The target, an OsmC family protein from Paenibacillus (possibly a single domain of it): MQVHVKEMKPHEWIGSCGNNQIMIRQQADSSGSATLNRPLDLWMMSLAFAVAESIRSYATEKAWDLQSLQVDAVDEVSDQGKLLYVTFHITAAGLQKEERDEVFSAVRTTCTLLRLVNKEIEMYFADRLANE

The starting binder, a nanobody: QVQLQESGGGLVQAGGSLRVSCAASGRTFSIRVTAWFRQAPGKEREFLAAMPRRGPPFYGDSVRGRFTISRDYAKNSVDLQLDGLRPEDTAVYYCAAVDSRFFSHYEGDWDYWGQGTQVTVSS

A model of the two together, with the target as the first chain:
């Protein structure tokens, strides 16, 4: 598998893999709102996607009625910028409590991308917080 | 190979405070995360807080601002300070531990459990 990152102009990059592309911008918009500026943000997004994909795949294999799924990854960083742990907030509609318990337990062994993360980094999996 | 023992439960009046302690013995060097849960009569076990070996603690939503988890190095224990207690906080409080960097609020993710300590809050 080959991925490419090409600089298009200052602070703008195109990432590509096969026929898929993403725009990578390193500059806040004129409102000062945060944008996708750092490699760490892309890395966190890839972990959130891996978790979501693992949950979807597991639910499909079990023939469960997973109606919607969202994963939000939040990092905790030390005063010196060292990543300490990651929290995955998971919103999964359509699963019964027992089904959610089962897949949340299974993700720690079925999600292979998480196993590439440094073993010093803890990973907390939390049920979604409604209305937050 | 790891044994957990809770202590410090008891009877307390509403609005009061209590500190419960979790002592570990055996192969304690393998413990990555220690947590507190509770179980009220007729309910499932509820996650309260976790103390990783490194980094800040985690807290469950149900106890926001009232409970504080900490490590007591003198007693070599993980303690939960229960403040602003209400009758609905009446439960058996359990210590749990895991030797995994993956953990969650689900009780099935935790490998080691104590016997529990009863906390009763009178009105």
């Amino acid at each position: 598998m080959q991925v490419h990152v090409k600089e298009m102009k200052p602070h703008e990059w195109i990432g590509s893999c096969g026929n898929n592309q993403i725009m990578i911008r390193q500059q806040a918009d004129s409102s000062g709102s945060a944008t996708l500026n750092r490699p760490l943000d892309l890395w966190m997004m890839s972990l959130a996607f891996a978790v979501a994909e693992s949950i979807r795949s597991y639910a499909t294999e079990k023939a469960w009625d997973l109606q919607s799924l969202q994963v939000d990854a939040v990092d905790e960083v030390s005063d010196q910028g060292k990543l300490l742990y990651v929290t995955f907030h998971i919103t999964a509609a359509g699963l019964q409590k027992e089904e959610r318990d089962e897949v949340f337990s299974a993700v720690r062994t079925t999600c292979t991308l998480l196993r590439l993360v440094n073993k010093e980094i803890e990973m907390y999996f939390a049920d979604r917080l409604a209305n937050e | 190979q790891v044994q957990l023992q809770e202590s410090g439960g008891g009877l307390v009046q509403a609005g009061g405070s209590l500190r419960v302690s979790c002592a570990a013995s055996g192969r304690t060097f393998s413990i990555r995360v220690t947590a507190w849960f509770r179980q009220a009569p007729g309910k499932e076990r509820e996650f309260l807080a976790a103390m990783p070996r490194r980094g800040p603690p985690f807290y469950g939503d149900s106890v926001r601002g009232r409970f504080t988890i900490s490590r007591d190095y003198a007693k070599n224990s993980v303690d939960l300070q229960l403040d602003g207690l209400r009758p609905e906080d009446t439960a058996v409080y359990y210590c749990a531990a895991v030797d995994s960097r993956f953990f969650s609020h689900y009780e099935g993710d935790w490998d080691y459990w104590g016997q529990g300590t009863q906390v009763t809050v009178s009105s």

The site centred on the target strand running from E122 to D127. Around it lay a loop from V117 to I121, helical residues including K97, D101, S105 and R108, and strand residues E76, L84 and Y85. The nanobody's CDR3 paired backbone to backbone with the central strand, with CDR1, CDR2 and the framework adding contacts nearby. Numbering is sequential along each chain and follows no antibody scheme.

All structures were computed, and each change was judged by how a prediction model rated the interface, not by measurement.

## Candidate 1: position 102

The change F102->I in CDR3 left predicted binding about level, and the parent sequence was kept. Isoleucine rested against the same target residues as phenylalanine had: R108, L114, M123 and F125. Binder R101 also gained a hydrogen bond to the backbone of target I121. This largely nonpolar patch apparently did not need an aromatic ring.

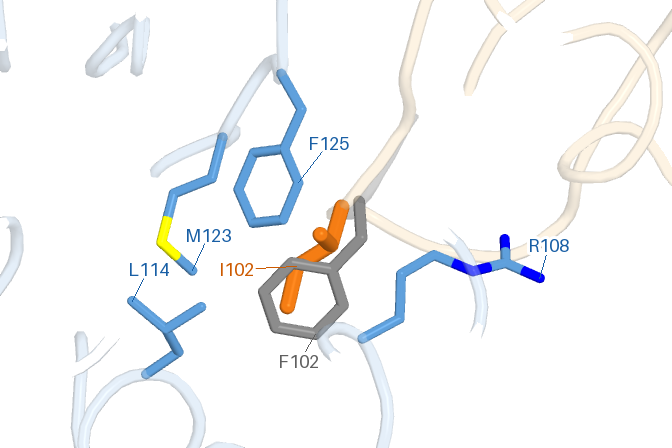
F102->I beside target R108, L114, M123 and F125, with the old side chain gray, the new one orange and target residues blue. The close-ups each come from a single predicted structure, whose polar contacts are dashed; a bond that most other predictions lack is treated as absent in the text.

## Candidate 2: position 101

With R101->Y in CDR3, the candidate was inferior by the score. Arginine had hydrogen-bonded to the backbone of target L114, R115, V117 and N118, lain against K119 and E122, and paired its own backbone with M123. The tyrosine variant could not be placed reliably. A bulky six-membered ring may fit poorly against this turn of the target chain.

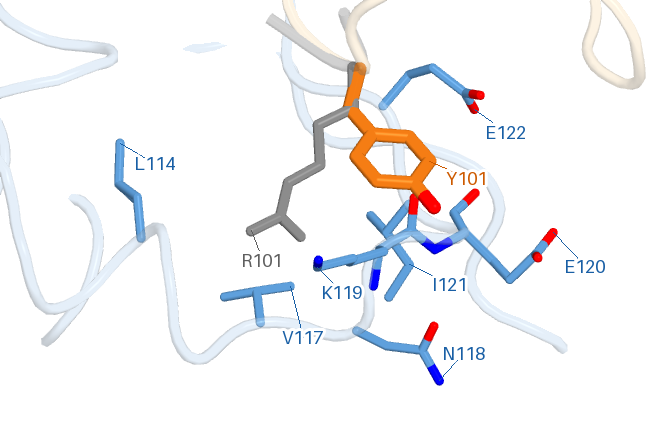
R101->Y, laid onto the earlier pose, near target L114 and V117 to E122.

## Candidate 3: position 109

D109->E, also in CDR3, was predicted to diminish binding. Aspartate had formed a salt bridge with target R108 and a hydrogen bond with target S105. The variant's pose was uncertain. Since glutamate keeps the charge and adds one methylene group, the reach of the side chain probably mattered.

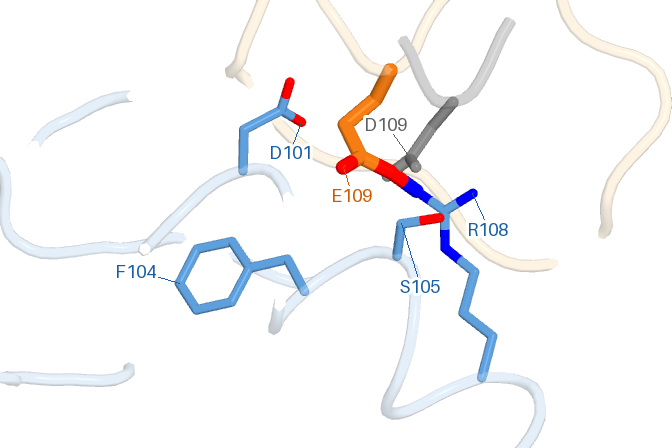
D109->E near target D101, F104, S105 and R108.

## Candidate 4: positions 54 and 104

Combining R54->K in CDR2 with S104->D in CDR3 gave a poorer predicted binder. R54 had made a salt bridge with target E120, while sitting near the like charge of K82, and binder S104 had touched target F125. No dependable pose emerged. A carboxylate beside that nonpolar ring could be costly, but the two effects could not be separated.

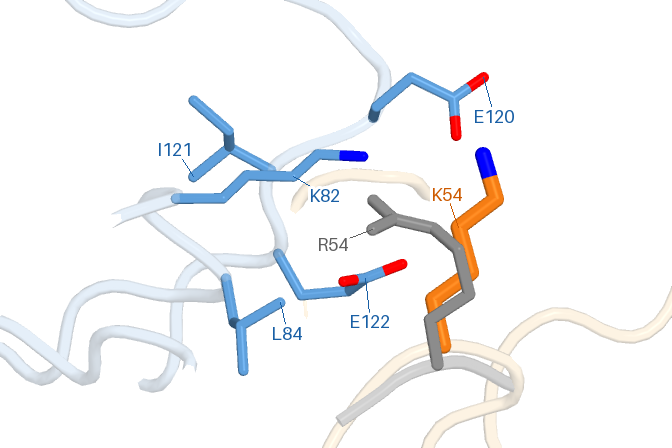
R54->K, laid onto the earlier pose, near target K82, L84, E120 and E122.

## Candidate 5: positions 55 and 101

G55->S in CDR2 and R101->M together were inferior by the score, with no clear placement on the target. G55 had only grazed target L84. Methionine cannot donate arginine's hydrogen bonds to the target backbone, and serine restricts a loop more than glycine does, so either change could have been responsible.

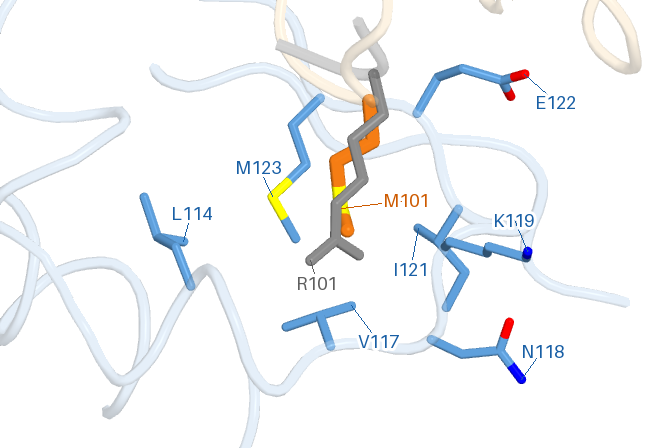
R101->M near target L114, V117, N118, K119 and M123.

## Candidate 6: position 32

The CDR1 change R32->K made a poorer predicted binder. Arginine had formed a salt bridge with target E122 and a hydrogen bond to the backbone of K119. The lysine variant's pose was unresolved, leaving the cause unclear, but keeping the positive charge was not enough.

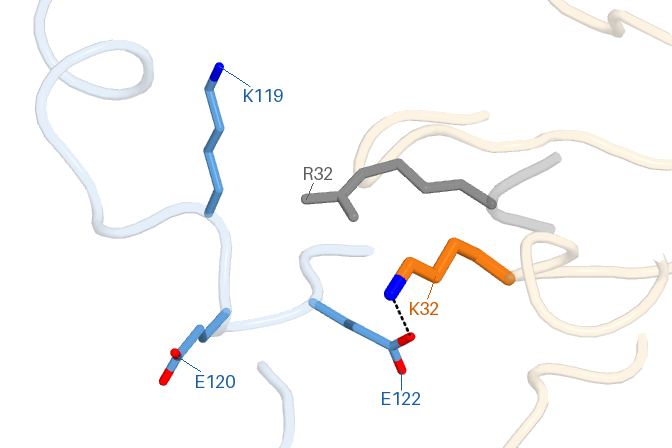
R32->K near target K119, E120 and E122.

## Candidate 7: positions 32 and 103

R32->Y with F103->Y in CDR3 was predicted to boost binding, and this candidate became the parent sequence. Y32 made no consistent contact with the target. Y103 kept phenylalanine's backbone pairing with target M123 and F125 and its packing on E122 and Y124, while adding a hydrogen bond to E122.

Binder R53 also came to touch and hydrogen-bond with E122, and R101 lost its bond to target L114. The new partners for E122 may have made up for the lost R32 salt bridge, though neither change was tested alone.

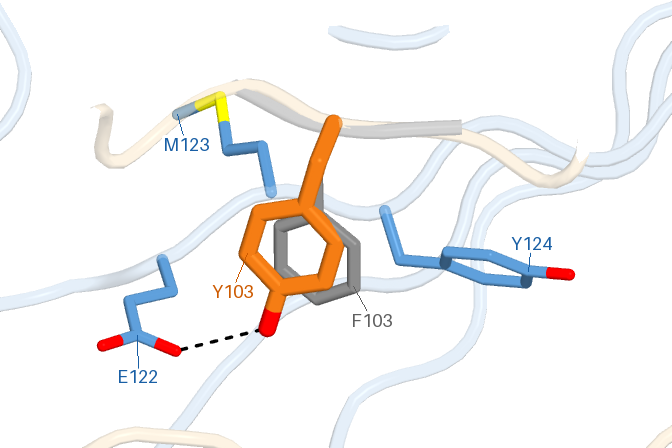
F103->Y beside target E122, M123 and Y124.

## Candidate 8: positions 54 and 104

R54->L with S104->D was far inferior by the score and yielded no trustworthy pose. In the current parent sequence, R54 hydrogen-bonded to the backbone of target E120, which a leucine side chain cannot do. Aspartate again replaced the serine next to target F125, so blame could not be assigned to either position.

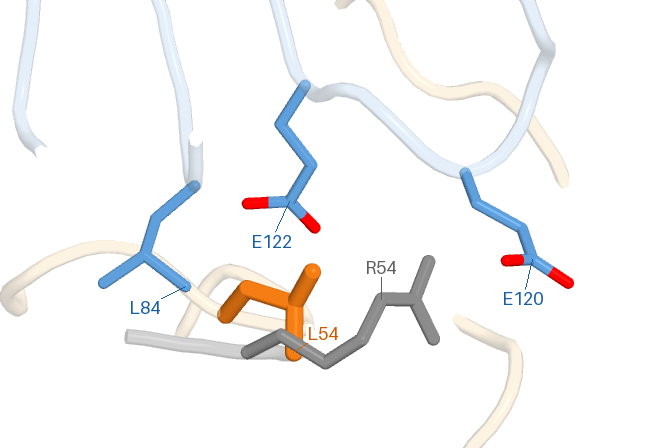
R54->L near target L84, E120 and E122.

## Candidate 9: position 103

Y103->V was predicted to diminish binding. Valine preserved the backbone pairing with target M123 and F125 and still touched Y124, but lost both the packing and the hydrogen bond with E122. Binder V33 and P52 gained contact with Y124, and F58 shifted from target Y85 to T87. Those adjustments apparently could not replace a side chain able to reach E122.

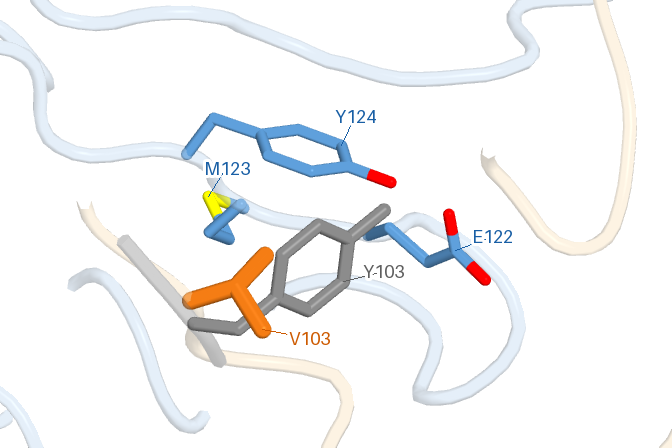
Y103->V beside target E122, M123 and Y124.

## Candidate 10: positions 104 and 105

The neighbouring CDR3 changes S104->V and H105->W produced a much poorer predicted binder. Serine had lain against target F125, while histidine had hydrogen-bonded to the backbone of F125 and D127 and packed on A126 and D127. The variant could not be positioned with confidence. Extra bulk at either position may have disturbed the pairing with the target strand.

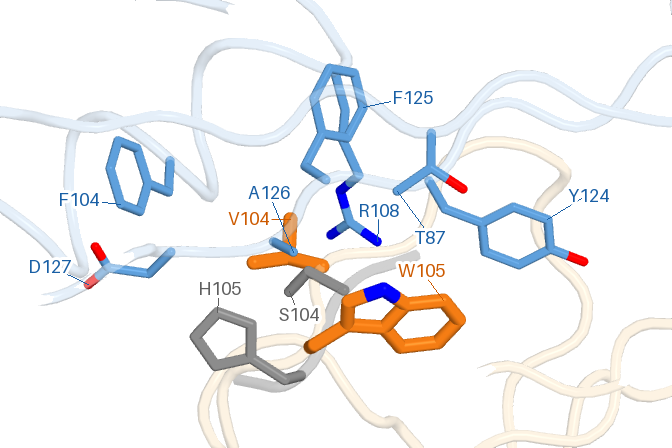
S104->V and H105->W near target R108 and Y124 to D127.

## Candidate 11: positions 54 and 56

Within CDR2, R54->S and P56->F were together inferior by the score. Position 54 lost its hydrogen bond to target E120, and position 56 lost its packing on E76 but kept a backbone hydrogen bond to Y85. Both new side chains settled against target L84, and binder F102 gained a backbone hydrogen bond to target R108. These gains seemed not to repay the lost contacts, or perhaps the loss of proline's rigidity.

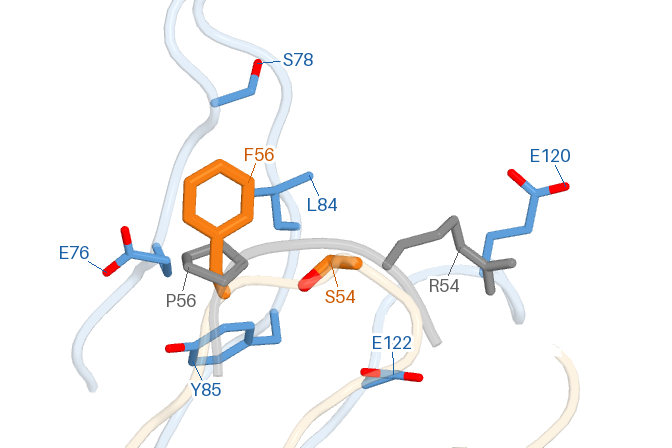
R54->S and P56->F near target E76, L84, Y85 and E120.

## Candidate 12: position 52

P52->E in CDR2 was predicted to diminish binding sharply. Proline had rested on target Y85, and the variant had no well-defined pose. Glutamate probably suited this aromatic surface badly, with the negative charge of target E122 nearby, and may also have loosened the loop.

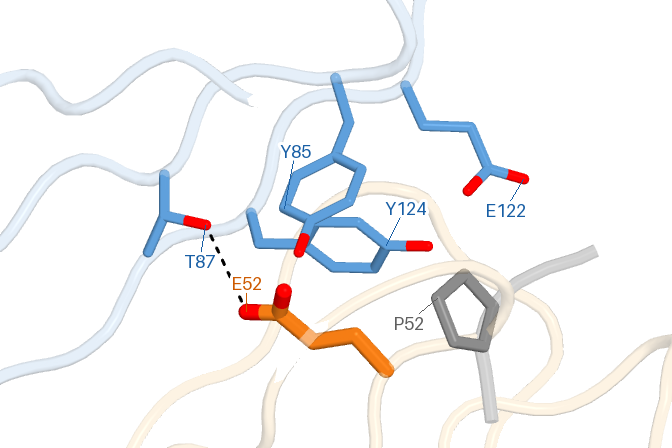
P52->E near target Y85, T87, E122 and Y124.

## Candidate 13: positions 55 and 101

The pair G55->A and R101->Y was far inferior by the score, and its placement was unreliable. Glycine had lain at the fringe of target L84, and arginine had bonded to the backbone of target R115, V117 and N118. Tyrosine alone had already been unfavorable in candidate 2, so it plausibly contributed, while alanine's share remained unknown.

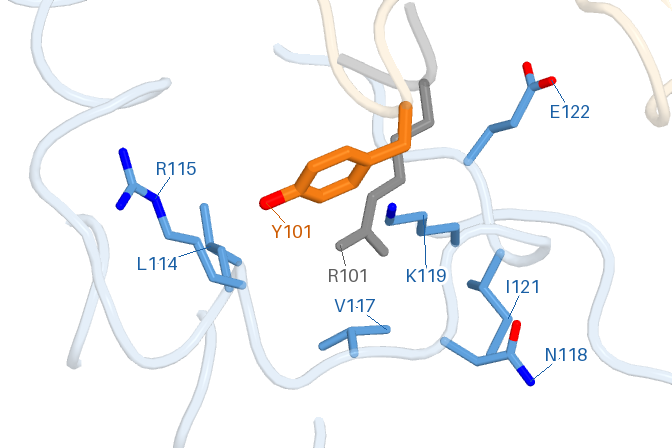
R101->Y near target L114, R115, V117, N118 and K119.

## Candidate 14: position 105

H105->D gave a better predicted binder and was carried forward as the parent sequence. Aspartate kept the hydrogen bonds to the backbone of target F125 and D127, without histidine's packing on A126 and D127. No contact was gained, so the contacts did not explain the improvement. They did suggest that the ring was dispensable.

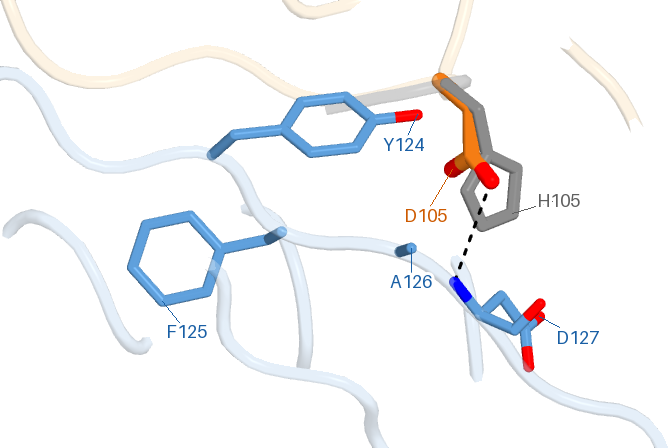
H105->D beside target Y124, F125, A126 and D127.

## Candidate 15: position 101

By the score, R101->F was inferior. Phenylalanine maintained the backbone pairing with target M123 and packed on K119 and E120. It lost the contact with E122 and the hydrogen bonds to R115, V117 and N118. A large ring with no polar atoms seemed to offer too little in exchange.

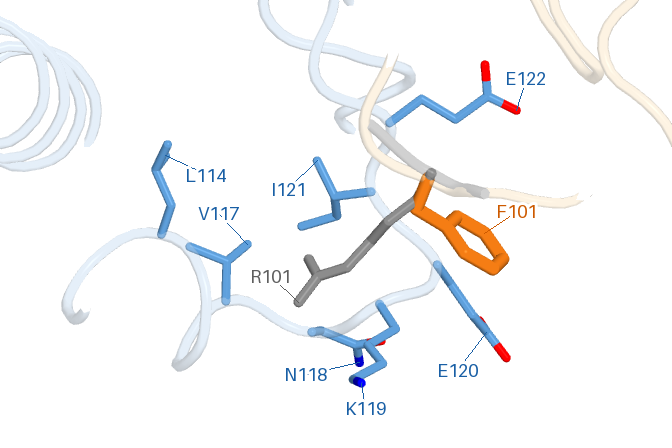
R101->F near target V117, N118, K119, E120 and E122.

## Candidate 16: position 102

F102->I, applied to the updated parent sequence, was predicted to boost binding and was retained. Isoleucine packed on target R108, M123 and F125 but, unlike phenylalanine, no longer touched L114. Binder R101 exchanged a hydrogen bond to target N118 for one to L114.

These small shifts did not clearly account for the gain. The same change had been neutral in candidate 1, so its value appeared to depend on the rest of the binder.

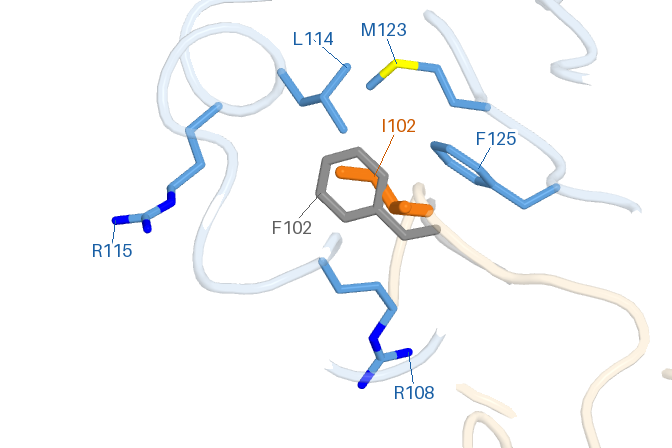
F102->I beside target R108, L114, M123 and F125.

## Candidate 17: positions 58 and 101

F58->L in CDR2 with R101->H was superior by the score and became the parent sequence. Leucine kept phenylalanine's contacts with target Y85 and Y124. Histidine gave up arginine's contacts with target L114 and V117, but held the backbone pairing with M123, still packed on K119 and E122, and added I121. Binder D105 gained contact with target Y124.

Arginine's side-chain hydrogen bonds were therefore not essential here. A compact polar ring may fit better than tyrosine or phenylalanine, although the gain could not be credited to either change alone.

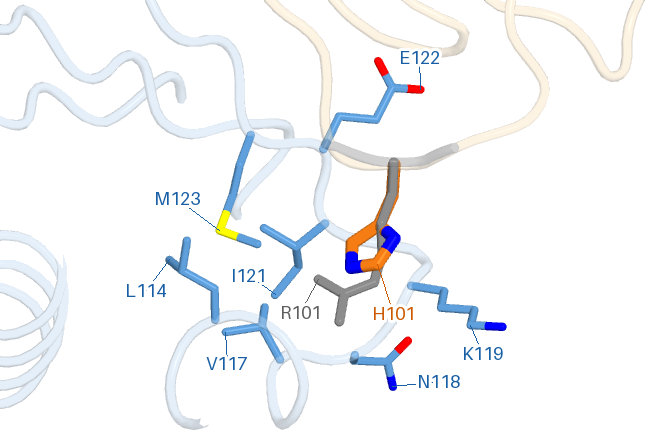
R101->H near target K119, I121, E122 and M123.

## Candidate 18: position 104

S104->E resulted in a much poorer predicted binder. Serine had hydrogen-bonded to target R108 and packed on R108 and F125. Glutamate formed no salt bridge with R108. It lost that contact and lay against target F104 and F125, while binder D109 gained packing on target S105. Placing a charge against two nonpolar rings probably carried a heavy cost.

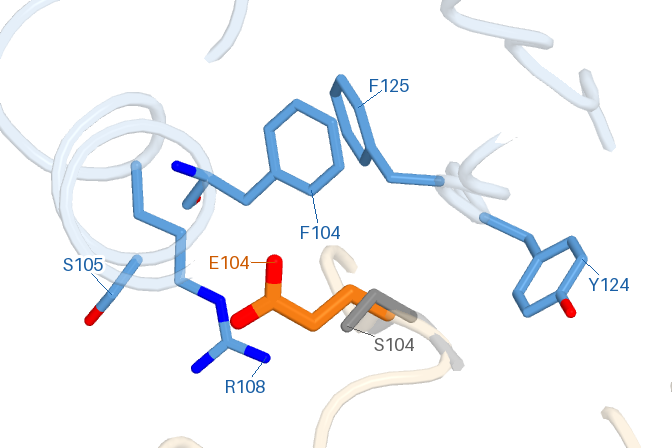
S104->E near target F104, R108 and F125.

## What the target favored

The best design was candidate 17, carrying R32->Y, F58->L, R101->H, F102->I, F103->Y and H105->D. It was a far better predicted binder than the starting nanobody, with a confidently modelled interface.

Its sequence: QVQLQESGGGLVQAGGSLRVSCAASGRTFSIYVTAWFRQAPGKEREFLAAMPRRGPPLYGDSVRGRFTISRDYAKNSVDLQLDGLRPEDTAVYYCAAVDSHIYSDYEGDWDYWGQGTQVTVSS

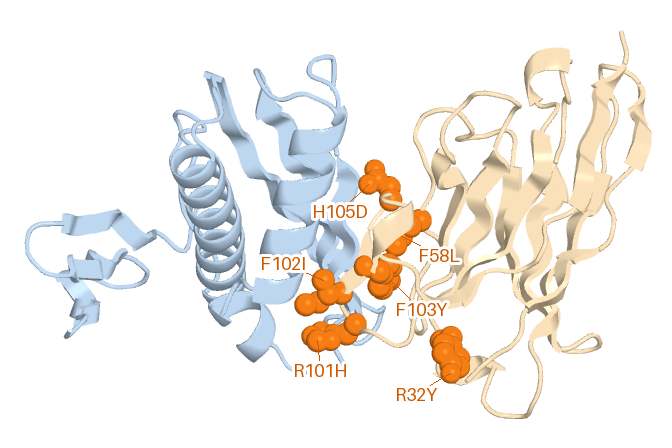
The whole final complex, with the target pale blue, the binder pale orange and side chains that differ from the start as orange spheres.

The predictions favored an interface built on backbone pairing, with binder positions 101, 103 and 105 bonded to target M123, F125 and D127. Along this stretch they favored a hydrophobic isoleucine at 102, a tyrosine at 103 able to hydrogen-bond to target E122, a small serine at 104 and aspartate at 105. Position 101 accommodated arginine or, alongside L58, histidine. Binder D109 held target S105 and R108, where the shorter acid was preferred.

In CDR2, the best model placed P52, P56 and L58 on target Y85, with L58 also on Y124 and R53 forming a salt bridge to E122. Every candidate that replaced binder R54 or G55 fared worse, though always with a second change present.

The predictions argued against glutamate at binder positions 52, 104 and 109, tyrosine or phenylalanine at 101, valine at 103 and lysine at 32. Aspartate or valine at 104 and tryptophan at 105 were also suspect, but were seen only in combinations.